# A nanobody against an Oscillatoriales O-methyltransferase

The target is an O-methyltransferase from the cyanobacterial order Oscillatoriales, possibly just one domain of it. Its site combines a helix face, a nearby strand and adjoining loops. All structures and binding effects here come from computational prediction, not laboratory measurement.

Target sequence: MDYLKFIEMLPQQYENWGTDSVKPCSDKFQEVLDRVQGTTTANLMQLINLAVSCLEPGEIYCEIGTYQGSSLIGALLDQGDRHAYGVDNFSEWDESSESYETLIENLTQFKVLDRVEFYNEDFERFLLDLRDRQPTPKVGVYFYDCAYDYRSQLIGLLFMKNFLADRALVIVNNGHWKTVQQAQKDFIAAHPECQAIAELSTVVGEATFGNGIQVLSWTSSSNNRYSAASEQNRDRQPVG

Starting nanobody: EVQLVESGGGLVQAGGSLRLSCVASGILDKNSQQAWYRQPPGNERDWVATIQGGLTVYADSVKGRFTVSRDNAKNTLYLQMNSLEPEDTATYYCWDAAERIWGQGTLVTVSS

Here is the predicted structure of the unmutated complex.
């Protein structure tokens, strides 16, 4: 996925960017919030939706922590034939098939079900099972919205890295927690392919970006020379 | 490459029953999400029912009348349709999430 384009376009998706009144220019994400239970925000859905719009052909969006589908729906609105993996075992919210039924109903209501491959399982198991997939998936945009303890956070990064596309975006919820911050610092320190490129904080008294959003770029080691060539081609763009 | 083939469509009177089948030409992931959709004449494709790992979910318009089931040994997805109504008239399609494939469709016509 083209994370340079993502960063360039991100402020243009919002009214009042950089203020405590920030909101998406589109009202379609508010419709999702009105109809689907969850803790996500319209601002986060817009961010993920833009990221998905920057996927290369054959790349997918992958979300850990789907719950009743609000962020997954937000990611896929107006995205054509783009495909997603969704993962949840519903252990943190309820203990019945009711959450699965609600998820499916919500996905059909927004007409995105046929672009979603859902995995009703523990995320660590899901990540281990991806190794056996044929063809191996190429994840261009990865959203981690599950357990925020250090171990779970680090596993979510370590196990997913092998399925990331050559250029990928990693979005991590709950960035306010020291455990989440520490897992990212440790992962980045061990992986020169990964860089922190944005941190989106919640303003006091407002849920603008929820519990804080961390945005990381991934560039495979074999692709570092390609990144330099892309930067050279960008300098030749007609805008400046 | 795996293909899905629907069968069992036809003309039926209101109040009648039909059973649709969807046979896969190869082995599917047994844990894959599978679904039935239908496209009424001149309309968009609508979701009907989903099955995954023994869990089933139905559109409100078909709850209590339709039953989705799967026979993994036969690589076959079924839709049992009871108490059929003229508004059930559509081309019915099966879908598999893991392979990202659709069947060719089978026409169901319900006469009043």

Residues are numbered sequentially along each chain, without antibody conventions. Initially, the binder's CDR2 and framework cover the target helix around Y100 and I104, while CDR3 lies by target H83, D114 and E117. Each candidate edits the parent, meaning the best design so far, and is judged against it.

## CDR2 and CDR3 at the helix and strand

The first candidate is Q52W. Binder Q52, in CDR2, rests against target Y100 and hydrogen-bonds to both it and the target's F118 backbone. The edit makes for a much worse predicted binder, with no reliable placement on the target. Tryptophan probably cannot reproduce the amide's two bonds in that space.

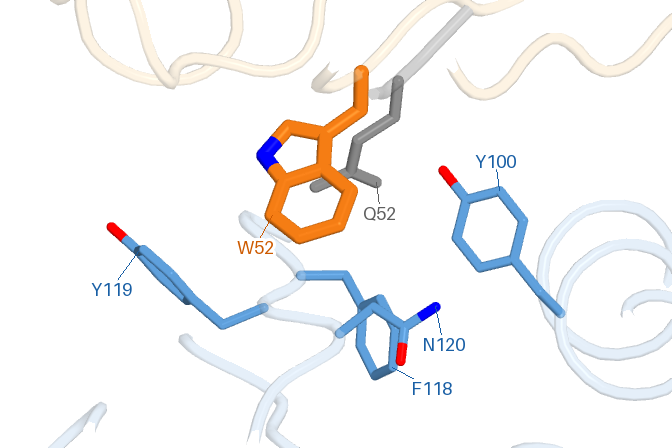
Q52W is shown near target Y100 and F118, with the old side chain gray, the new one orange and target residues blue. These views use one predicted model apiece and draw its polar contacts as dashes; some don't hold up in repeat predictions, and the text doesn't count them.

Next, Q52M+R100L replaces the same glutamine along with CDR3's R100, which lies against target H83 and hydrogen-bonds to it. With these edits, predicted recognition deteriorates sharply, and the docking becomes uncertain. Both remove hydrogen-bonding groups, a plausible cause, though their shares cannot be separated.

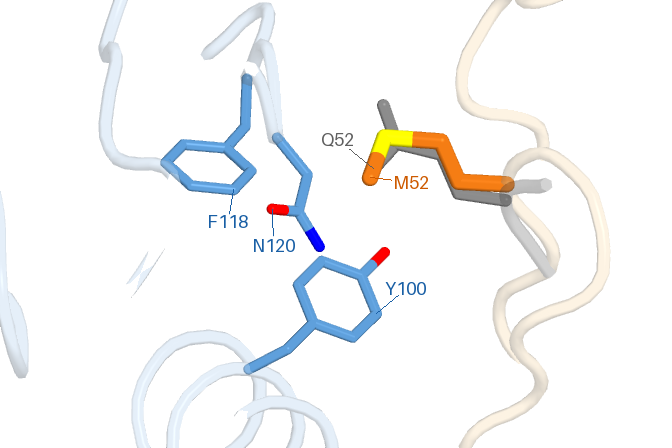
Q52M is shown near target Y100, F118 and N120.

A97G removes a CDR3 methyl group that rests on target E117. Predicted affinity is compromised. Glycine only grazes E117, and binder R100 loses its hydrogen bond to target H83. Less contact and a more flexible loop may both contribute.

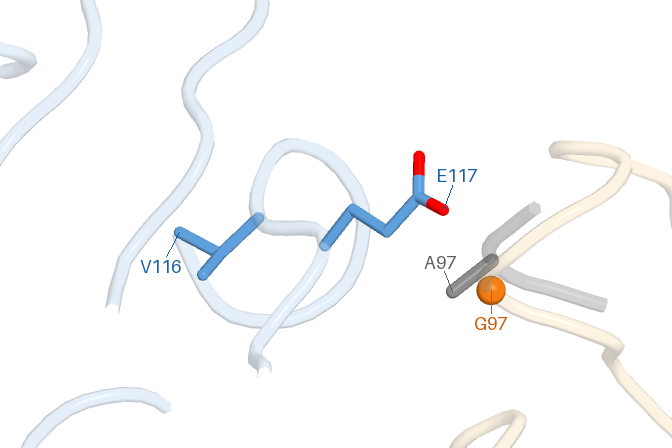
A97G is shown beside target V116 and E117.

A97V+R100G changes the binder residues touching target E117 and H83, respectively. The computed effect on binding is a large reduction, and no dependable complex emerges. Branched valine may crowd the strand, while glycine gives up the arginine's contacts.

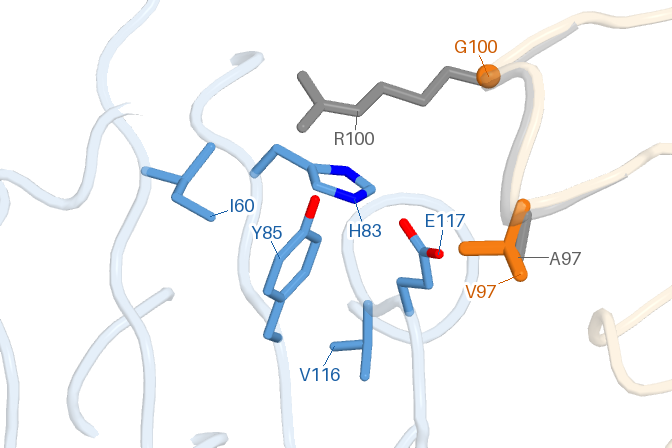
A97V+R100G is laid onto the parent's pose, near target H83, V116 and E117.

## CDR1 at the edge of the site

N31R alters a CDR1 asparagine with no steady target contact. It makes for a better predicted binder and becomes the parent. R31 forms salt bridges with target E121 and D129 and lies against the latter. Its length and positive charge apparently reach an acidic pair that asparagine leaves unused.

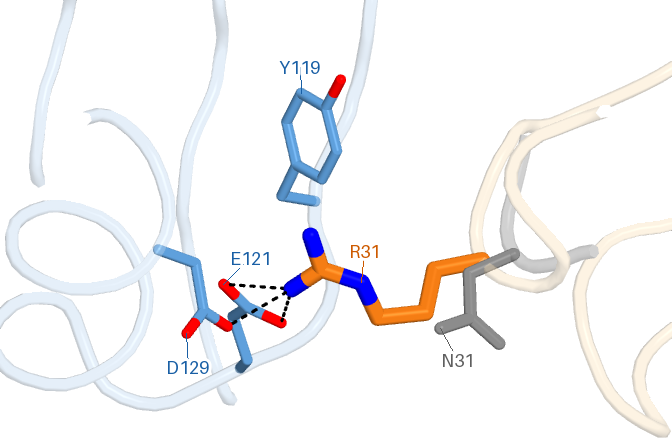
N31R is shown with target Y119, E121 and D129.

## The helix face and the CDR3 contacts

L55F+V57S edits two CDR2 residues on the target helix: L55 touches Y100, and V57 touches Y100, E101 and I104. Recognition is expected to deteriorate greatly, and the binder finds no convincing position. Serine may sacrifice hydrophobic contact, or phenylalanine may be too bulky.

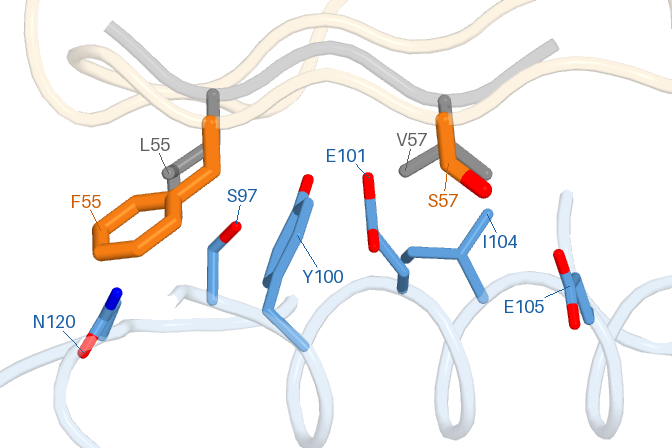
L55F+V57S is shown near target Y100, E101 and I104.

V57R+R100I changes that same valine and the arginine, which in this parent lies against target I60 and H83. Modelled affinity is severely compromised, with no trustworthy binding geometry. Despite the target's acidic E101, arginine may fit poorly over Y100 and I104, although losing binder R100 could also be responsible.

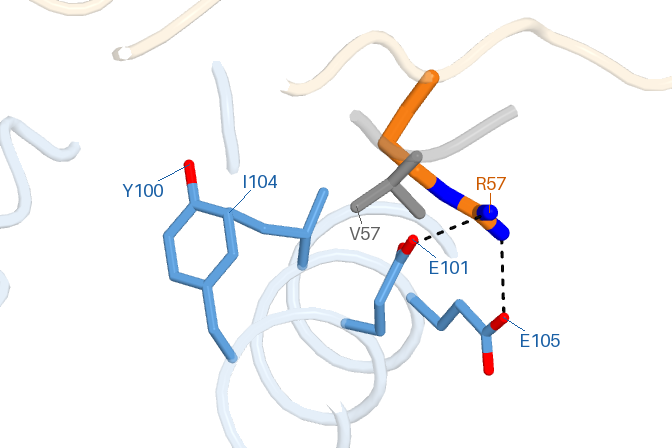
V57R is shown near target Y100, E101, I104 and E105.

In T50N+A97W, CDR2's T50 only brushes target Y100, I104 and L113, while binder A97 rests on target E117. The predicted effect is a large reduction in binding, leaving the pose unresolved. Tryptophan may overfill the alanine's space, and asparagine may suit its largely hydrophobic surroundings poorly.

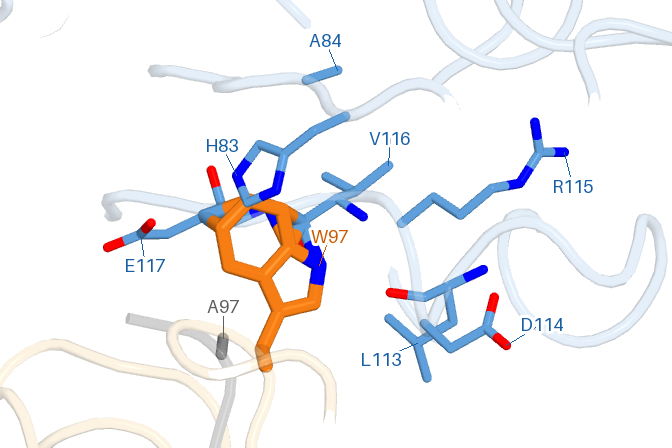
A97W is shown near target H83, V116 and E117.

A98Q+R100Y replaces CDR3's A98, lightly touching target E117 and Y119, and the arginine against target I60 and H83. The pair makes for a far worse predicted binder. Yet Q98's backbone hydrogen-bonds to target R133, and the new tyrosine contacts target H83, R115, V116 and E117 and bonds to the A84 backbone. These contacts do not explain the decline.

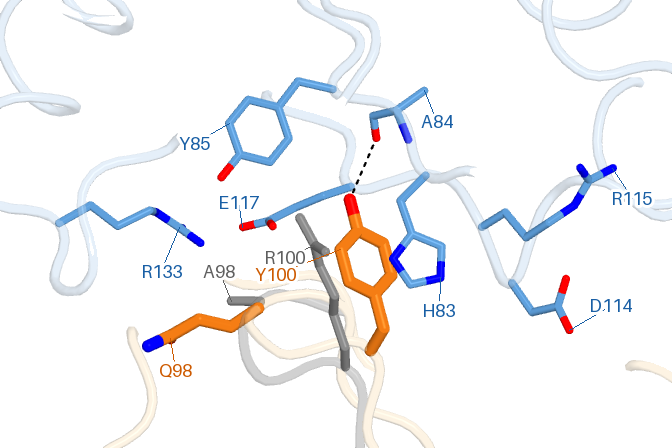
A98Q+R100Y is shown with target H83, A84, E117 and R133.

L55Q+A98V changes the leucine on target Y100 and the alanine skimming target E117 and Y119. Predicted recognition continues essentially unaltered, so the parent stays. Q55 still touches target Y100 and adds a hydrogen bond to N120, while V98 settles against target E117. Both edits may be tolerated, or their effects may cancel.

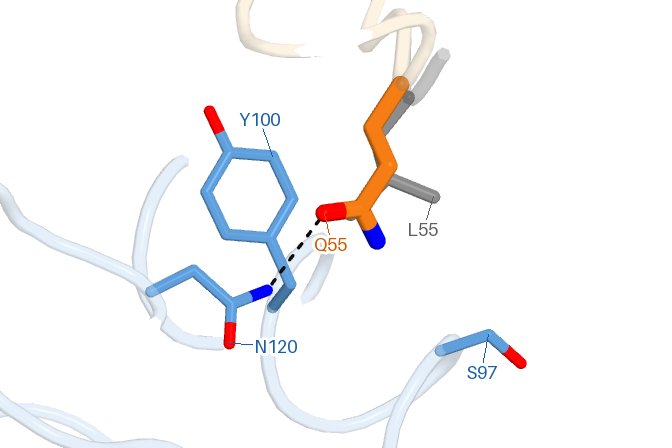
L55Q is shown with target S97, Y100 and N120.

L55M+R100Y revisits the leucine on target Y100 and the arginine by target I60 and H83. Computed affinity is compromised. M55 touches target S97, Y100 and N120. The new tyrosine meets target H83 and hydrogen-bonds to the D81 backbone, and binder A98 gains a backbone bond to target R133. Again, added contacts leave the loss unexplained, though both tyrosine candidates give up a positive charge near the target's acidic D114 and E117.

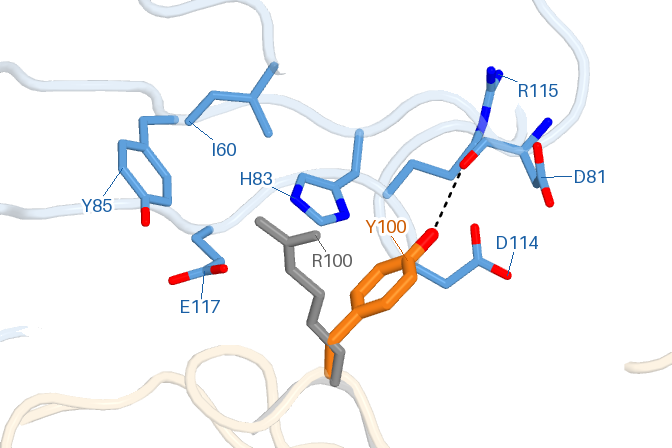
R100Y is shown with target D81, H83 and E117.

## CDR1 and CDR3 around the strand

R31T replaces the arginine that bridges target E121 and D129. The predicted effect on binding is a reduction. Threonine, like the original asparagine, makes no steady contact, supporting the inference that this position benefits from reach and positive charge.

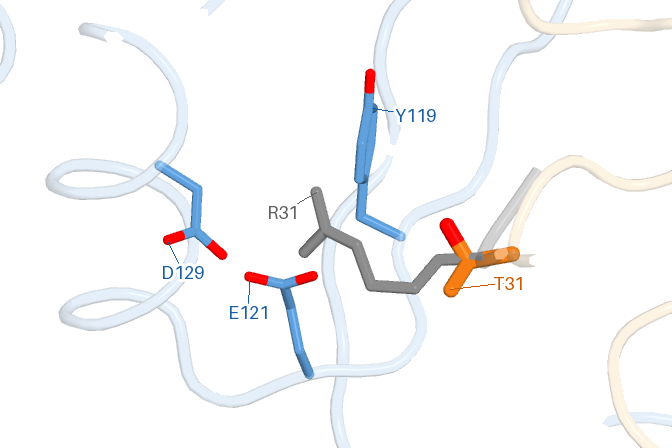
R31T is shown with target Y119, E121 and D129.

Q33L+A98Y changes CDR1's Q33, which hydrogen-bonds to the target backbone at V116 and F118, and the alanine in light contact with target E117 and Y119. The pair makes for a better predicted binder and becomes the parent. L33 merely skims target Y100, I104 and L113, while Y98 lies against target E117 and Y119 and hydrogen-bonds to the F118 backbone. Binder W95 takes over contact with target L113 from W47, and binder A97 eases away from target E117. The tyrosine may compensate for the glutamine's lost bonds, but neither edit is tested alone.

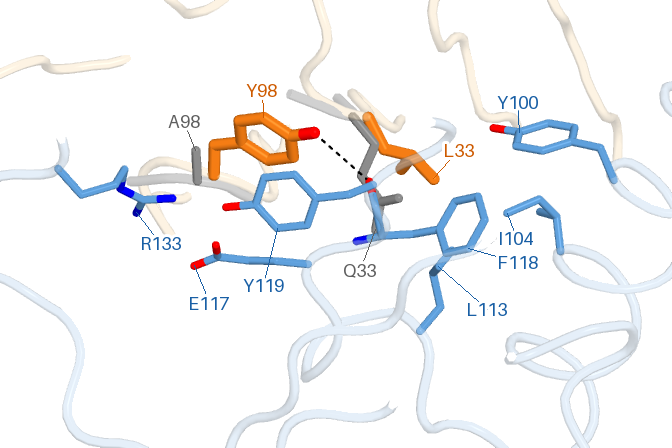
Q33L+A98Y is shown with target L113, E117, F118 and Y119.

Q34M+A97S alters CDR1's Q34, which has no steady target contact, and A97, now just grazing target V116 and E117. Predicted recognition improves, and both edits are kept. M34 also lacks steady contact, the new serine lightly touches target H83, V116 and E117, and binder R100 loses a salt bridge to target E117. The contacts do not account for the gain, which might arise within the nanobody's own fold.

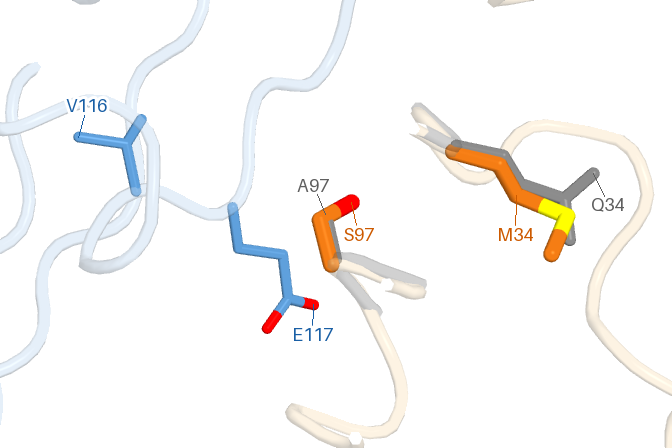
Q34M+A97S is shown near target V116 and E117.

## The whole interface

The best design carries N31R+Q33L+Q34M+A97S+A98Y. It is predicted to bind far better than the start, with a confidently modelled interface.

Final nanobody: EVQLVESGGGLVQAGGSLRLSCVASGILDKRSLMAWYRQPPGNERDWVATIQGGLTVYADSVKGRFTVSRDNAKNTLYLQMNSLEPEDTATYYCWDSYERIWGQGTLVTVSS

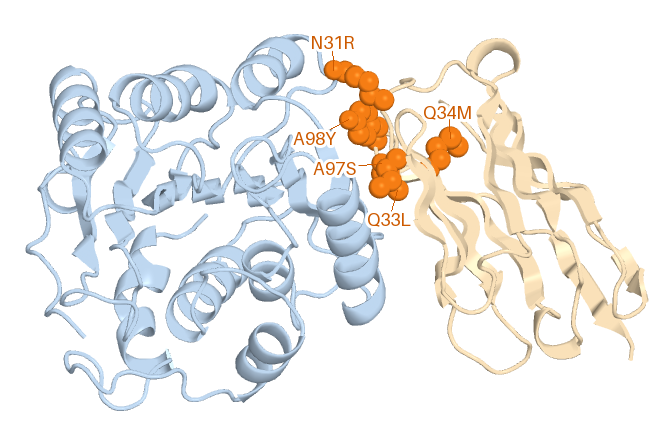
The final complex shows the target in pale blue, the binder in pale orange and the changed side chains as orange spheres.

The predictions favor a long, positive side chain at binder position 31, facing target E121 and D129, the clearest gain from a single edit. They favor keeping binder Q52 for its hydrogen bonds to target Y100 and the F118 backbone, with binder W47, T50, L55 and V57 covering the helix's Y100 and I104. Glutamine also appears tolerable at 55. Binder K63 pairs with target E101, while binder W95 and W102 cover target D114.

In CDR3, the predictions favor tyrosine along the target strand at position 98, tested together with L33, and a small alanine or serine at 97, the serine tested with M34. Avoid glycine at 97 and tryptophan at 52. Be wary, too, of enlarging 97 beyond serine or replacing V57 or R100: every such candidate is predicted to bind worse, although each carries a second edit.